The target is NrdH-redoxin from Bacteria candidate phyla.

Target sequence: MKEEKVIVYSTPVCMYCNMLKDWFDEKGVKYESIDVSQDPEKARFIAEKTGQLGVPVTQIGEGDFVLGFDQVKLTEILKLD

Starting antibody Fv, numbered sequentially along each chain: VH: QVQLVQSGAEVKKPGSSVKVSCKASGGSFRNAAYSWVRQAPGQGLEWMGWIYLFFNLVNYAQKFQGRVIITADESSNTAYMELNSLKSEDTAVYYCAKQVYIPDPGTGFKHLSVIDIWGQGTMVTVSS VL: DIVLTQTPLSLPVSLGDQASISCRSSQSLVNMGGNNRLHWYLQKPGQSPKLLIYKASNRASGVPDRFSGSGSGTDFTLKISRVEAEDLGVYFCSQNVNVLNITFGAGTKLELK

A model of the two together, with the target as the first chain:
Amino acid sequence: MKEEKVIVYSTPVCMYCNMLKDWFDEKGVKYESIDVSQDPEKARFIAEKTGQLGVPVTQIGEGDFVLGFDQVKLTEILKLD
Amino acid sequence: QVQLVQSGAEVKKPGSSVKVSCKASGGSFRNAAYSWVRQAPGQGLEWMGWIYLFFNLVNYAQKFQGRVIITADESSNTAYMELNSLKSEDTAVYYCAKQVYIPDPGTGFKHLSVIDIWGQGTMVTVSS
Amino acid sequence: DIVLTQTPLSLPVSLGDQASISCRSSQSLVNMGGNNRLHWYLQKPGQSPKLLIYKASNRASGVPDRFSGSGSGTDFTLKISRVEAEDLGVYFCSQNVNVLNITFGAGTKLELK
């Protein structure tokens, strides 16, 4: 199976962002983390793709965006069970 | 409980600038977006732009790009809109308006709501 | 920019009438979450706009149930089942499908015949 690129858009003081990253570590999901508080262009990108501006957001591949720490949706898309 | 109180009416000459203030009370100042919307006499509503301090992000409507500056002062819970190079067409009531975060229980995502809270408006008249 | 076209621009009514106002968008207002990001405001004479309906069909707090919103995608309708005097004013639709940019329709004036 082809592994999809996983990007977590977060901020340092976001509790649910840290919970999501801990959960990914526990599940063995490899990901890149981007701090959007330091990158307004990434914040604009998220808003254009999702229609919202907030964290955490998980991008999987080029077309899948998951808002918040949605374990059900993340498990489905990443096929973790 | 949440209120937006704007500065008073202004009369300006063409070519000058105006800076309107919008003081917020109640709720979080940092975790909200503040829009500026104007309405010329007898006309509709025209969105000018907004500021969102949590992401340090400002965005302007294309029509106003280069003439409008939207800022905020977190220490005074006040948003500002400055419009430069004023013309008679800029005569309008200028509103500030607030969108708030609504948290999504269980996933932790806080999403911006619709504009819900409006200031009382500030009449700016541009005449020679 | 997303253009919102309201019809009619003026709607004369008698009290007790049903009223219907249309808002048509140049683009779909459905975001990635499946929500229609179309909202309705009422501006009474001399007042700031007030939110009536958000996300096409949800009444804002304190809005009477004689107001209802419907539609999806590009075509939306606001209905008032029995017009009361306090309902007179200008109705605006607005979209925020991308939260970075907001637009408004030109307005529909609800006025007595």

Every statement about binding here rests on scoring predicted structures, so structures and outcomes alike are computed rather than measured.

What happens with L to M at heavy position 112, in CDR-H3?

Result: Predicted binding is about the same, and the starting design remains the current lead. The leucine only grazes target Q52 and L53, and methionine finds no stable contact.

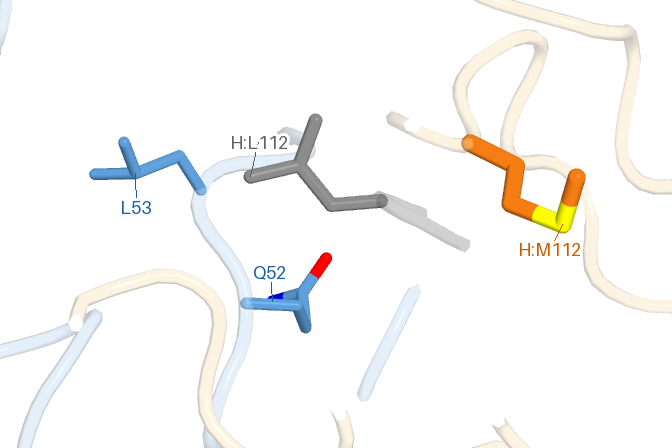
Heavy L to M at position 112 beside target Q52 and L53, with the old side chain gray, the new one orange and target residues blue. In every panel, a dashed line is a polar contact in that particular model; the discussion ignores those that don't recur across predictions.

What about F to I at heavy position 55, in CDR-H2, with H to K at heavy 111, in CDR-H3?

Result: Expected affinity hardly moves, so neither change is kept. Isoleucine retains the ring's contacts with target V36 and L53, though not A43 and G54. Lysine rests against target Q52 as histidine does.

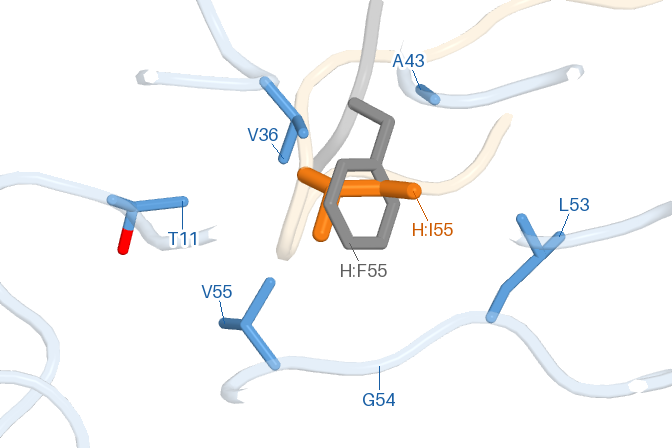
Heavy F to I at position 55 among target residues including V36, A43, L53 and G54.

How does a design fare with F to Y at heavy position 109 and K to E at heavy 110, both in CDR-H3?

Result: The pair is predicted to strengthen binding, making this the current lead. Tyrosine keeps the aromatic contacts with target G54, V55, L67 and G68, trading Q52 for P56. Where lysine only skims the surface, glutamate fits against target C14 and V55, and its backbone hydrogen-bonds to that of V55. Heavy G108 gains a backbone bond to target F69, although heavy T107 loses packing. The loop may be better seated, but neither change can be credited alone.

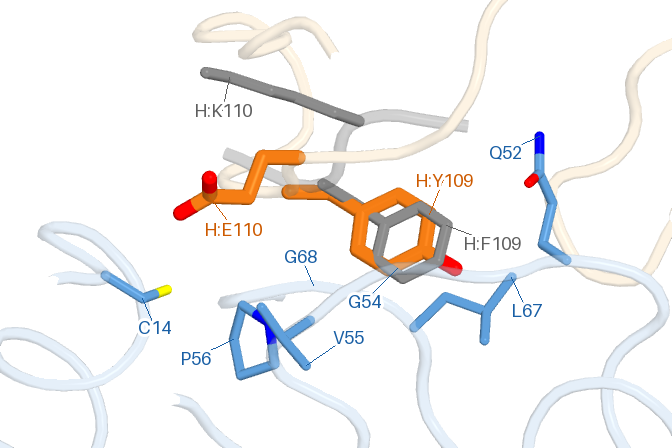
Heavy F to Y at position 109 and K to E at 110, with target residues including C14, V55, P56 and L67.

What follows from D to G at heavy position 104 and G to S at heavy 108, in the same loop?

Result: The modelled interface deteriorates, and the current lead stands. Position 104 loses its faint contact with target Y16, and serine lacks the backbone bond that G108 makes to target F69. Glycine's flexibility at 108 may permit that bond.

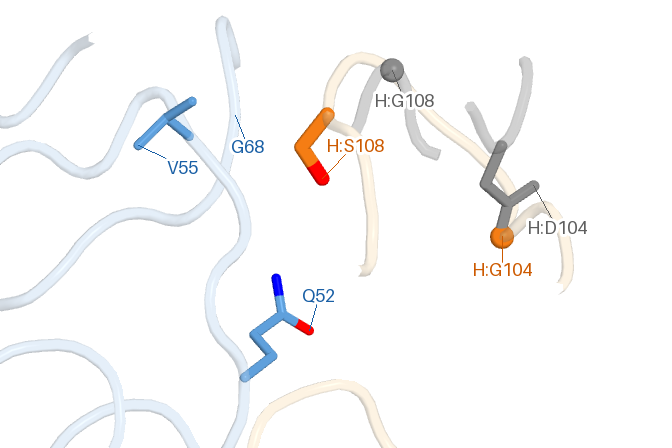
Heavy G to S at position 108 and D to G at 104, with target Q52, V55 and G68 and the old binder overlaid on the new pose.

What if F goes to D at heavy position 54, in CDR-H2, and N to G at light 98, in CDR-L3?

Result: These changes are expected to reduce affinity and are dropped. Aspartate largely loses the ring's packing against target T11 and S37, while glycine gives up marginal contacts with target A47 and G51. The bond from heavy G108 to target F69 also disappears, so several losses could contribute.

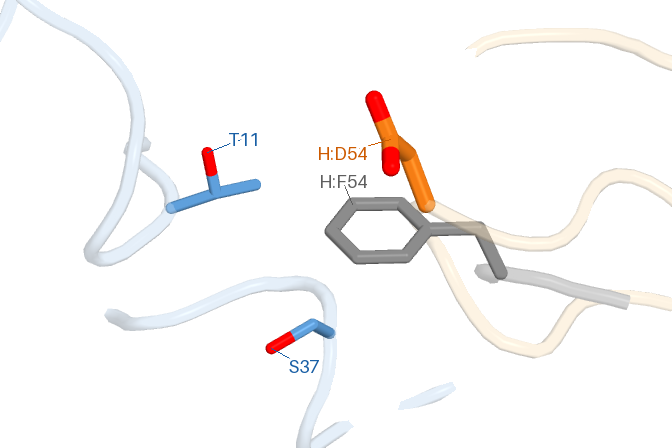
Heavy F to D at position 54 beside target T11 and S37.

What does G to L at light position 33, in CDR-L1, do?

Result: The modelled interface improves, and the change joins the current lead. Glycine scarcely reaches target L67, whereas leucine packs against it, probably burying more hydrophobic surface. A few contacts fade elsewhere, but new hydrogen bonds link heavy Y109 to the target G54 backbone and the light V97 backbone to target Q52.

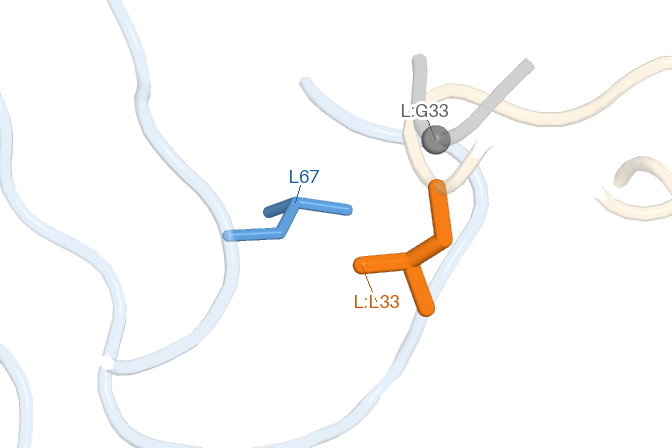
Light G to L at position 33 beside target L67.

How about Y to K at heavy position 52, in CDR-H2, with T to K at heavy 107, in CDR-H3?

Result: The lysines are predicted to weaken binding and are not kept. Heavy K52 still meets target L53, and heavy K107 even gains a backbone bond to target F69, though light V99 loses packing on target G51. The contacts give no clear explanation, but a charge beside hydrophobic L53 may be costly.

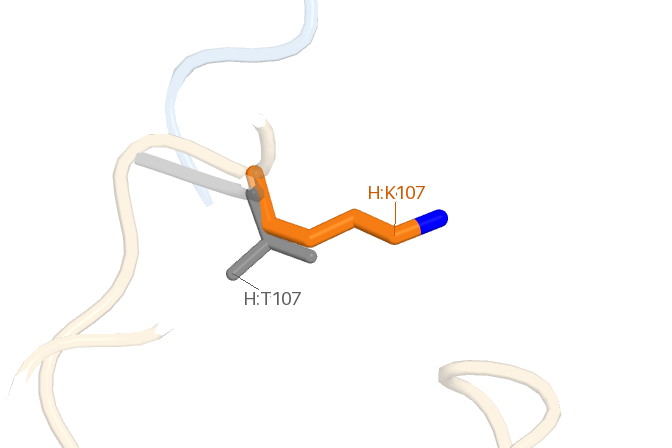
Heavy T to K at position 107, with no target residue near enough to draw.

What comes of H to Q at heavy position 111?

Result: The modelled interface is essentially unchanged, as is the current lead. Both side chains merely brush target Q52, L53 and G54, suggesting a tolerant position.

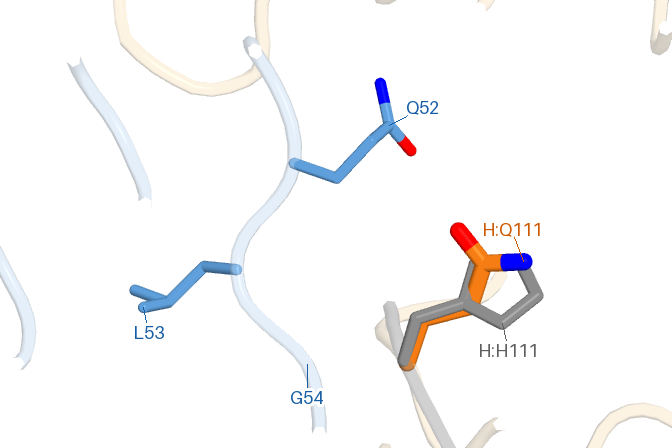
Heavy H to Q at position 111 beside target Q52, L53 and G54.

What is the effect of Y to F at heavy position 101, in CDR-H3, with N to H at light 98?

Result: The combination is expected to reduce affinity and is set aside. Either ring at 101 lies loosely near target L53, G54 and V55. Histidine makes firmer contact with target G51, while light L100 loses target E48. These small shifts leave the cause unclear.

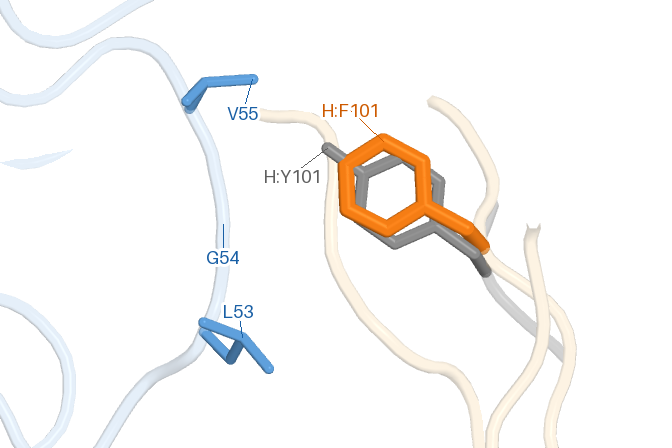
Heavy Y to F at position 101 beside target L53, G54 and V55.

And P to L at heavy position 103, in CDR-H3, with N to D at light 96, in CDR-L3?

Result: Together they are expected to enhance affinity, and both enter the current lead. Leucine brushes target M15 as well as Y16, and aspartate, like asparagine, only grazes target Q52. Such slight contacts do not explain the gain, though removing proline may let the loop relax.

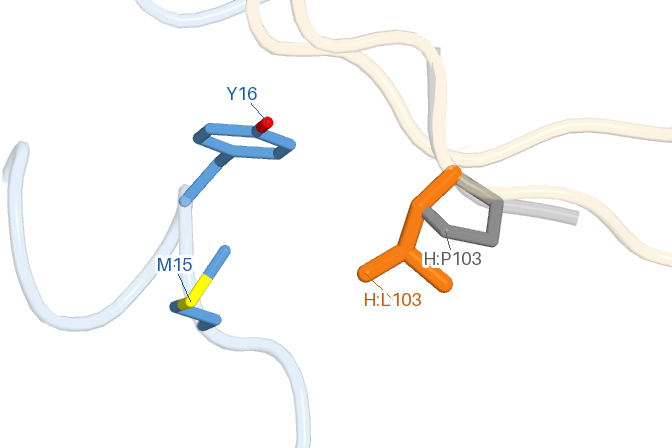
Heavy P to L at position 103 beside target M15 and Y16.

Does N to Q at heavy position 59, in CDR-H2, alter anything?

Result: Predicted binding holds level, so asparagine stays. Either amide hydrogen-bonds to target R44, despite the difference in length.

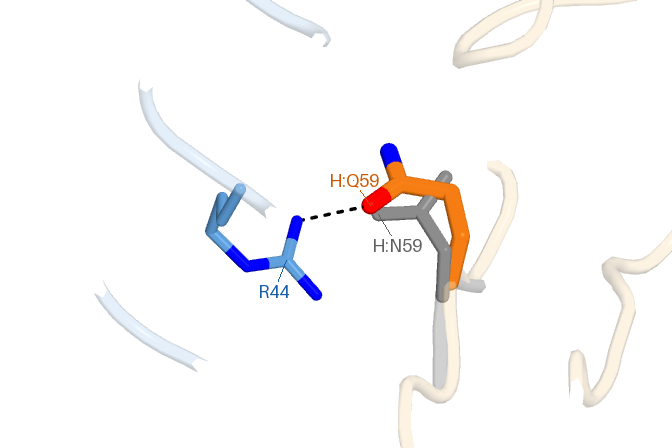
Heavy N to Q at position 59 beside target R44.

What happens with F to Q at heavy position 54, plus P to I at heavy 105 in CDR-H3?

Result: Affinity is expected to be similar, and neither change is adopted. Glutamine loosens the contact with target T11, but heavy F55 picks it up, perhaps compensating. Position 105 remains at the fringe of target Y16.

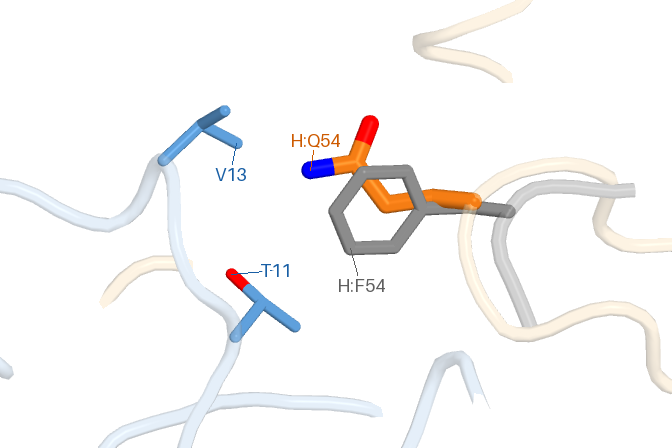
Heavy F to Q at position 54 beside target T11 and V13.

What about F to Y at heavy position 54 with N to I at heavy 56, both in CDR-H2?

Result: The modelled interface is comparable, so the current lead remains. Tyrosine keeps the packing against target T11 and adds a hydrogen bond to it. Possibly offsetting this, isoleucine loses weak contacts with target S37 and P40, and heavy L57 slips off target L53.

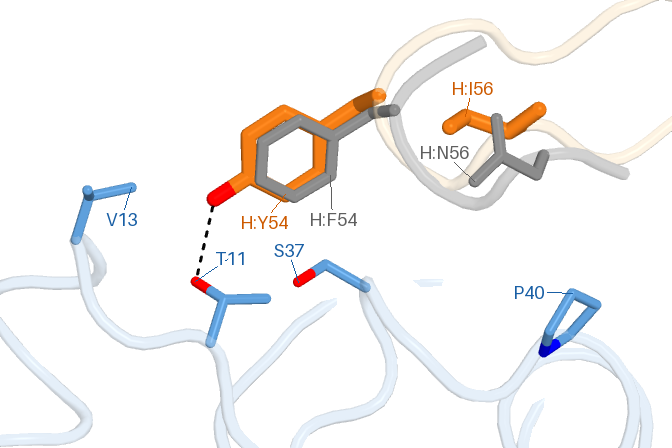
Heavy F to Y at position 54 and N to I at 56, with target T11, V13, S37 and P40.

How does a design fare with Y to F at heavy position 52, plus Q to M at heavy 99 in CDR-H3?

Result: Binding is predicted to strengthen, and this becomes the current lead. Phenylalanine touches target L53 less than tyrosine does, and neither residue at 99 has a lasting target contact. The benefit may be indirect, since heavy F54, F55 and E110 gain packing against target V13, G54 and V55, respectively. The two changes' contributions cannot be separated.

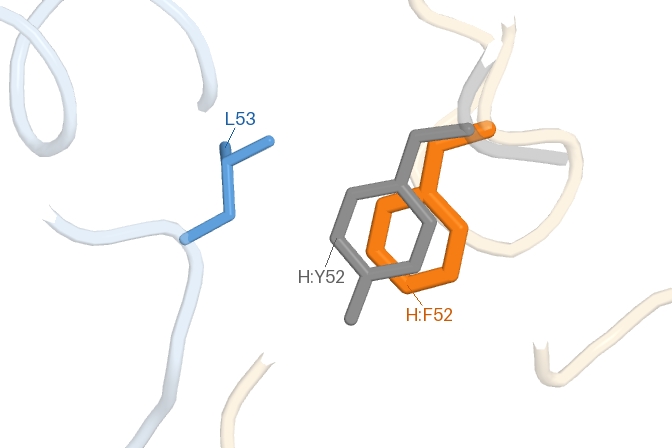
Heavy Y to F at position 52 beside target L53.

What follows from N to E at heavy position 59 and Y to E at heavy 109?

Result: The modelled interface deteriorates sharply, and both are discarded. Heavy E59 forms a salt bridge with target R44, but heavy E109 abandons the tyrosine's whole patch of target Q52, G54, V55, P56, L67 and G68. Heavy G108 also loses its bond to target F69. Replacing a broad ring with a charge on this largely nonpolar surface is the likelier cause, though it is not tested alone.

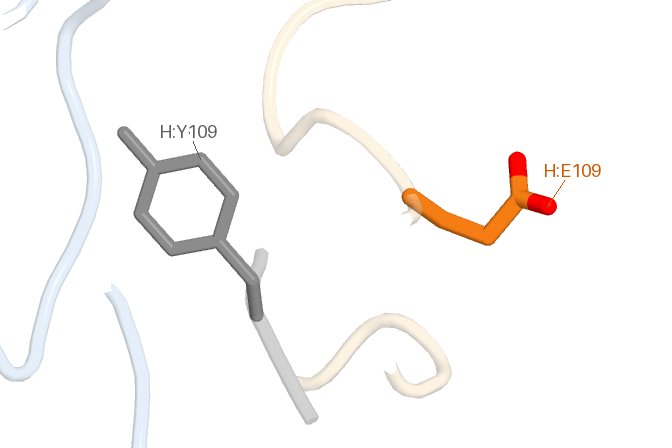
Heavy Y to E at position 109, with the old binder overlaid on the new pose and no target residue near enough to draw.

What if F goes to L at heavy position 55, and L to V at light 100 in CDR-L3?

Result: This is predicted to weaken binding, so the current lead is retained. Heavy L55 keeps target V36 and A43 and gains S37, but loses L53 and G54. The shorter light V100 hardly reaches target A47 and loses E48. Reduced packing at either site could be responsible.

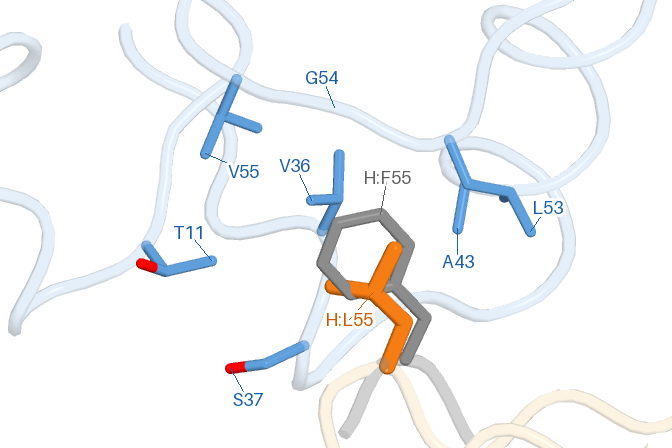
Heavy F to L at position 55 among target residues including V36, S37, A43 and L53.

The best design overall carries heavy Y to F at 52, Q to M at 99, P to L at 103, F to Y at 109 and K to E at 110, plus light G to L at 33 and N to D at 96. Its interface is modelled with confidence, and it is predicted to bind far more strongly than the start.

Final sequence: VH: QVQLVQSGAEVKKPGSSVKVSCKASGGSFRNAAYSWVRQAPGQGLEWMGWIFLFFNLVNYAQKFQGRVIITADESSNTAYMELNSLKSEDTAVYYCAKMVYILDPGTGYEHLSVIDIWGQGTMVTVSS VL: DIVLTQTPLSLPVSLGDQASISCRSSQSLVNMLGNNRLHWYLQKPGQSPKLLIYKASNRASGVPDRFSGSGSGTDFTLKISRVEAEDLGVYFCSQDVNVLNITFGAGTKLELK

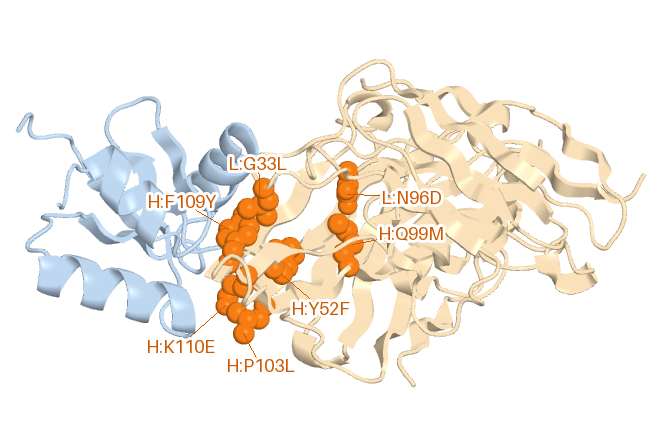
The final complex, with the target pale blue, the binder pale orange and side chains that differ from the start as orange spheres.

Against this target, the predictions favor an aromatic ring at heavy 109, covering the surface around target V55, P56 and L67. It is flanked by glycine at heavy 108 and glutamate at heavy 110, whose backbones bond to target F69 and V55. Leucine at light 33, against target L67, is the one gain traced to a single change. Hydrophobic heavy W50, F55 and L57 surround target L53, light L100 reaches target A47 and E48, and an amide at heavy 59 serves target R44. Heavy 111 and 112 tolerate the changes tried, and heavy 54 accepts tyrosine or glutamine.

The cautions are less certain because they come from paired changes. The predictions argue most strongly against glutamate at heavy 109. They also disfavor designs that put charge at heavy 52, 54 or 107, replace heavy G108 or light N98, or shrink heavy F55 and light L100 together.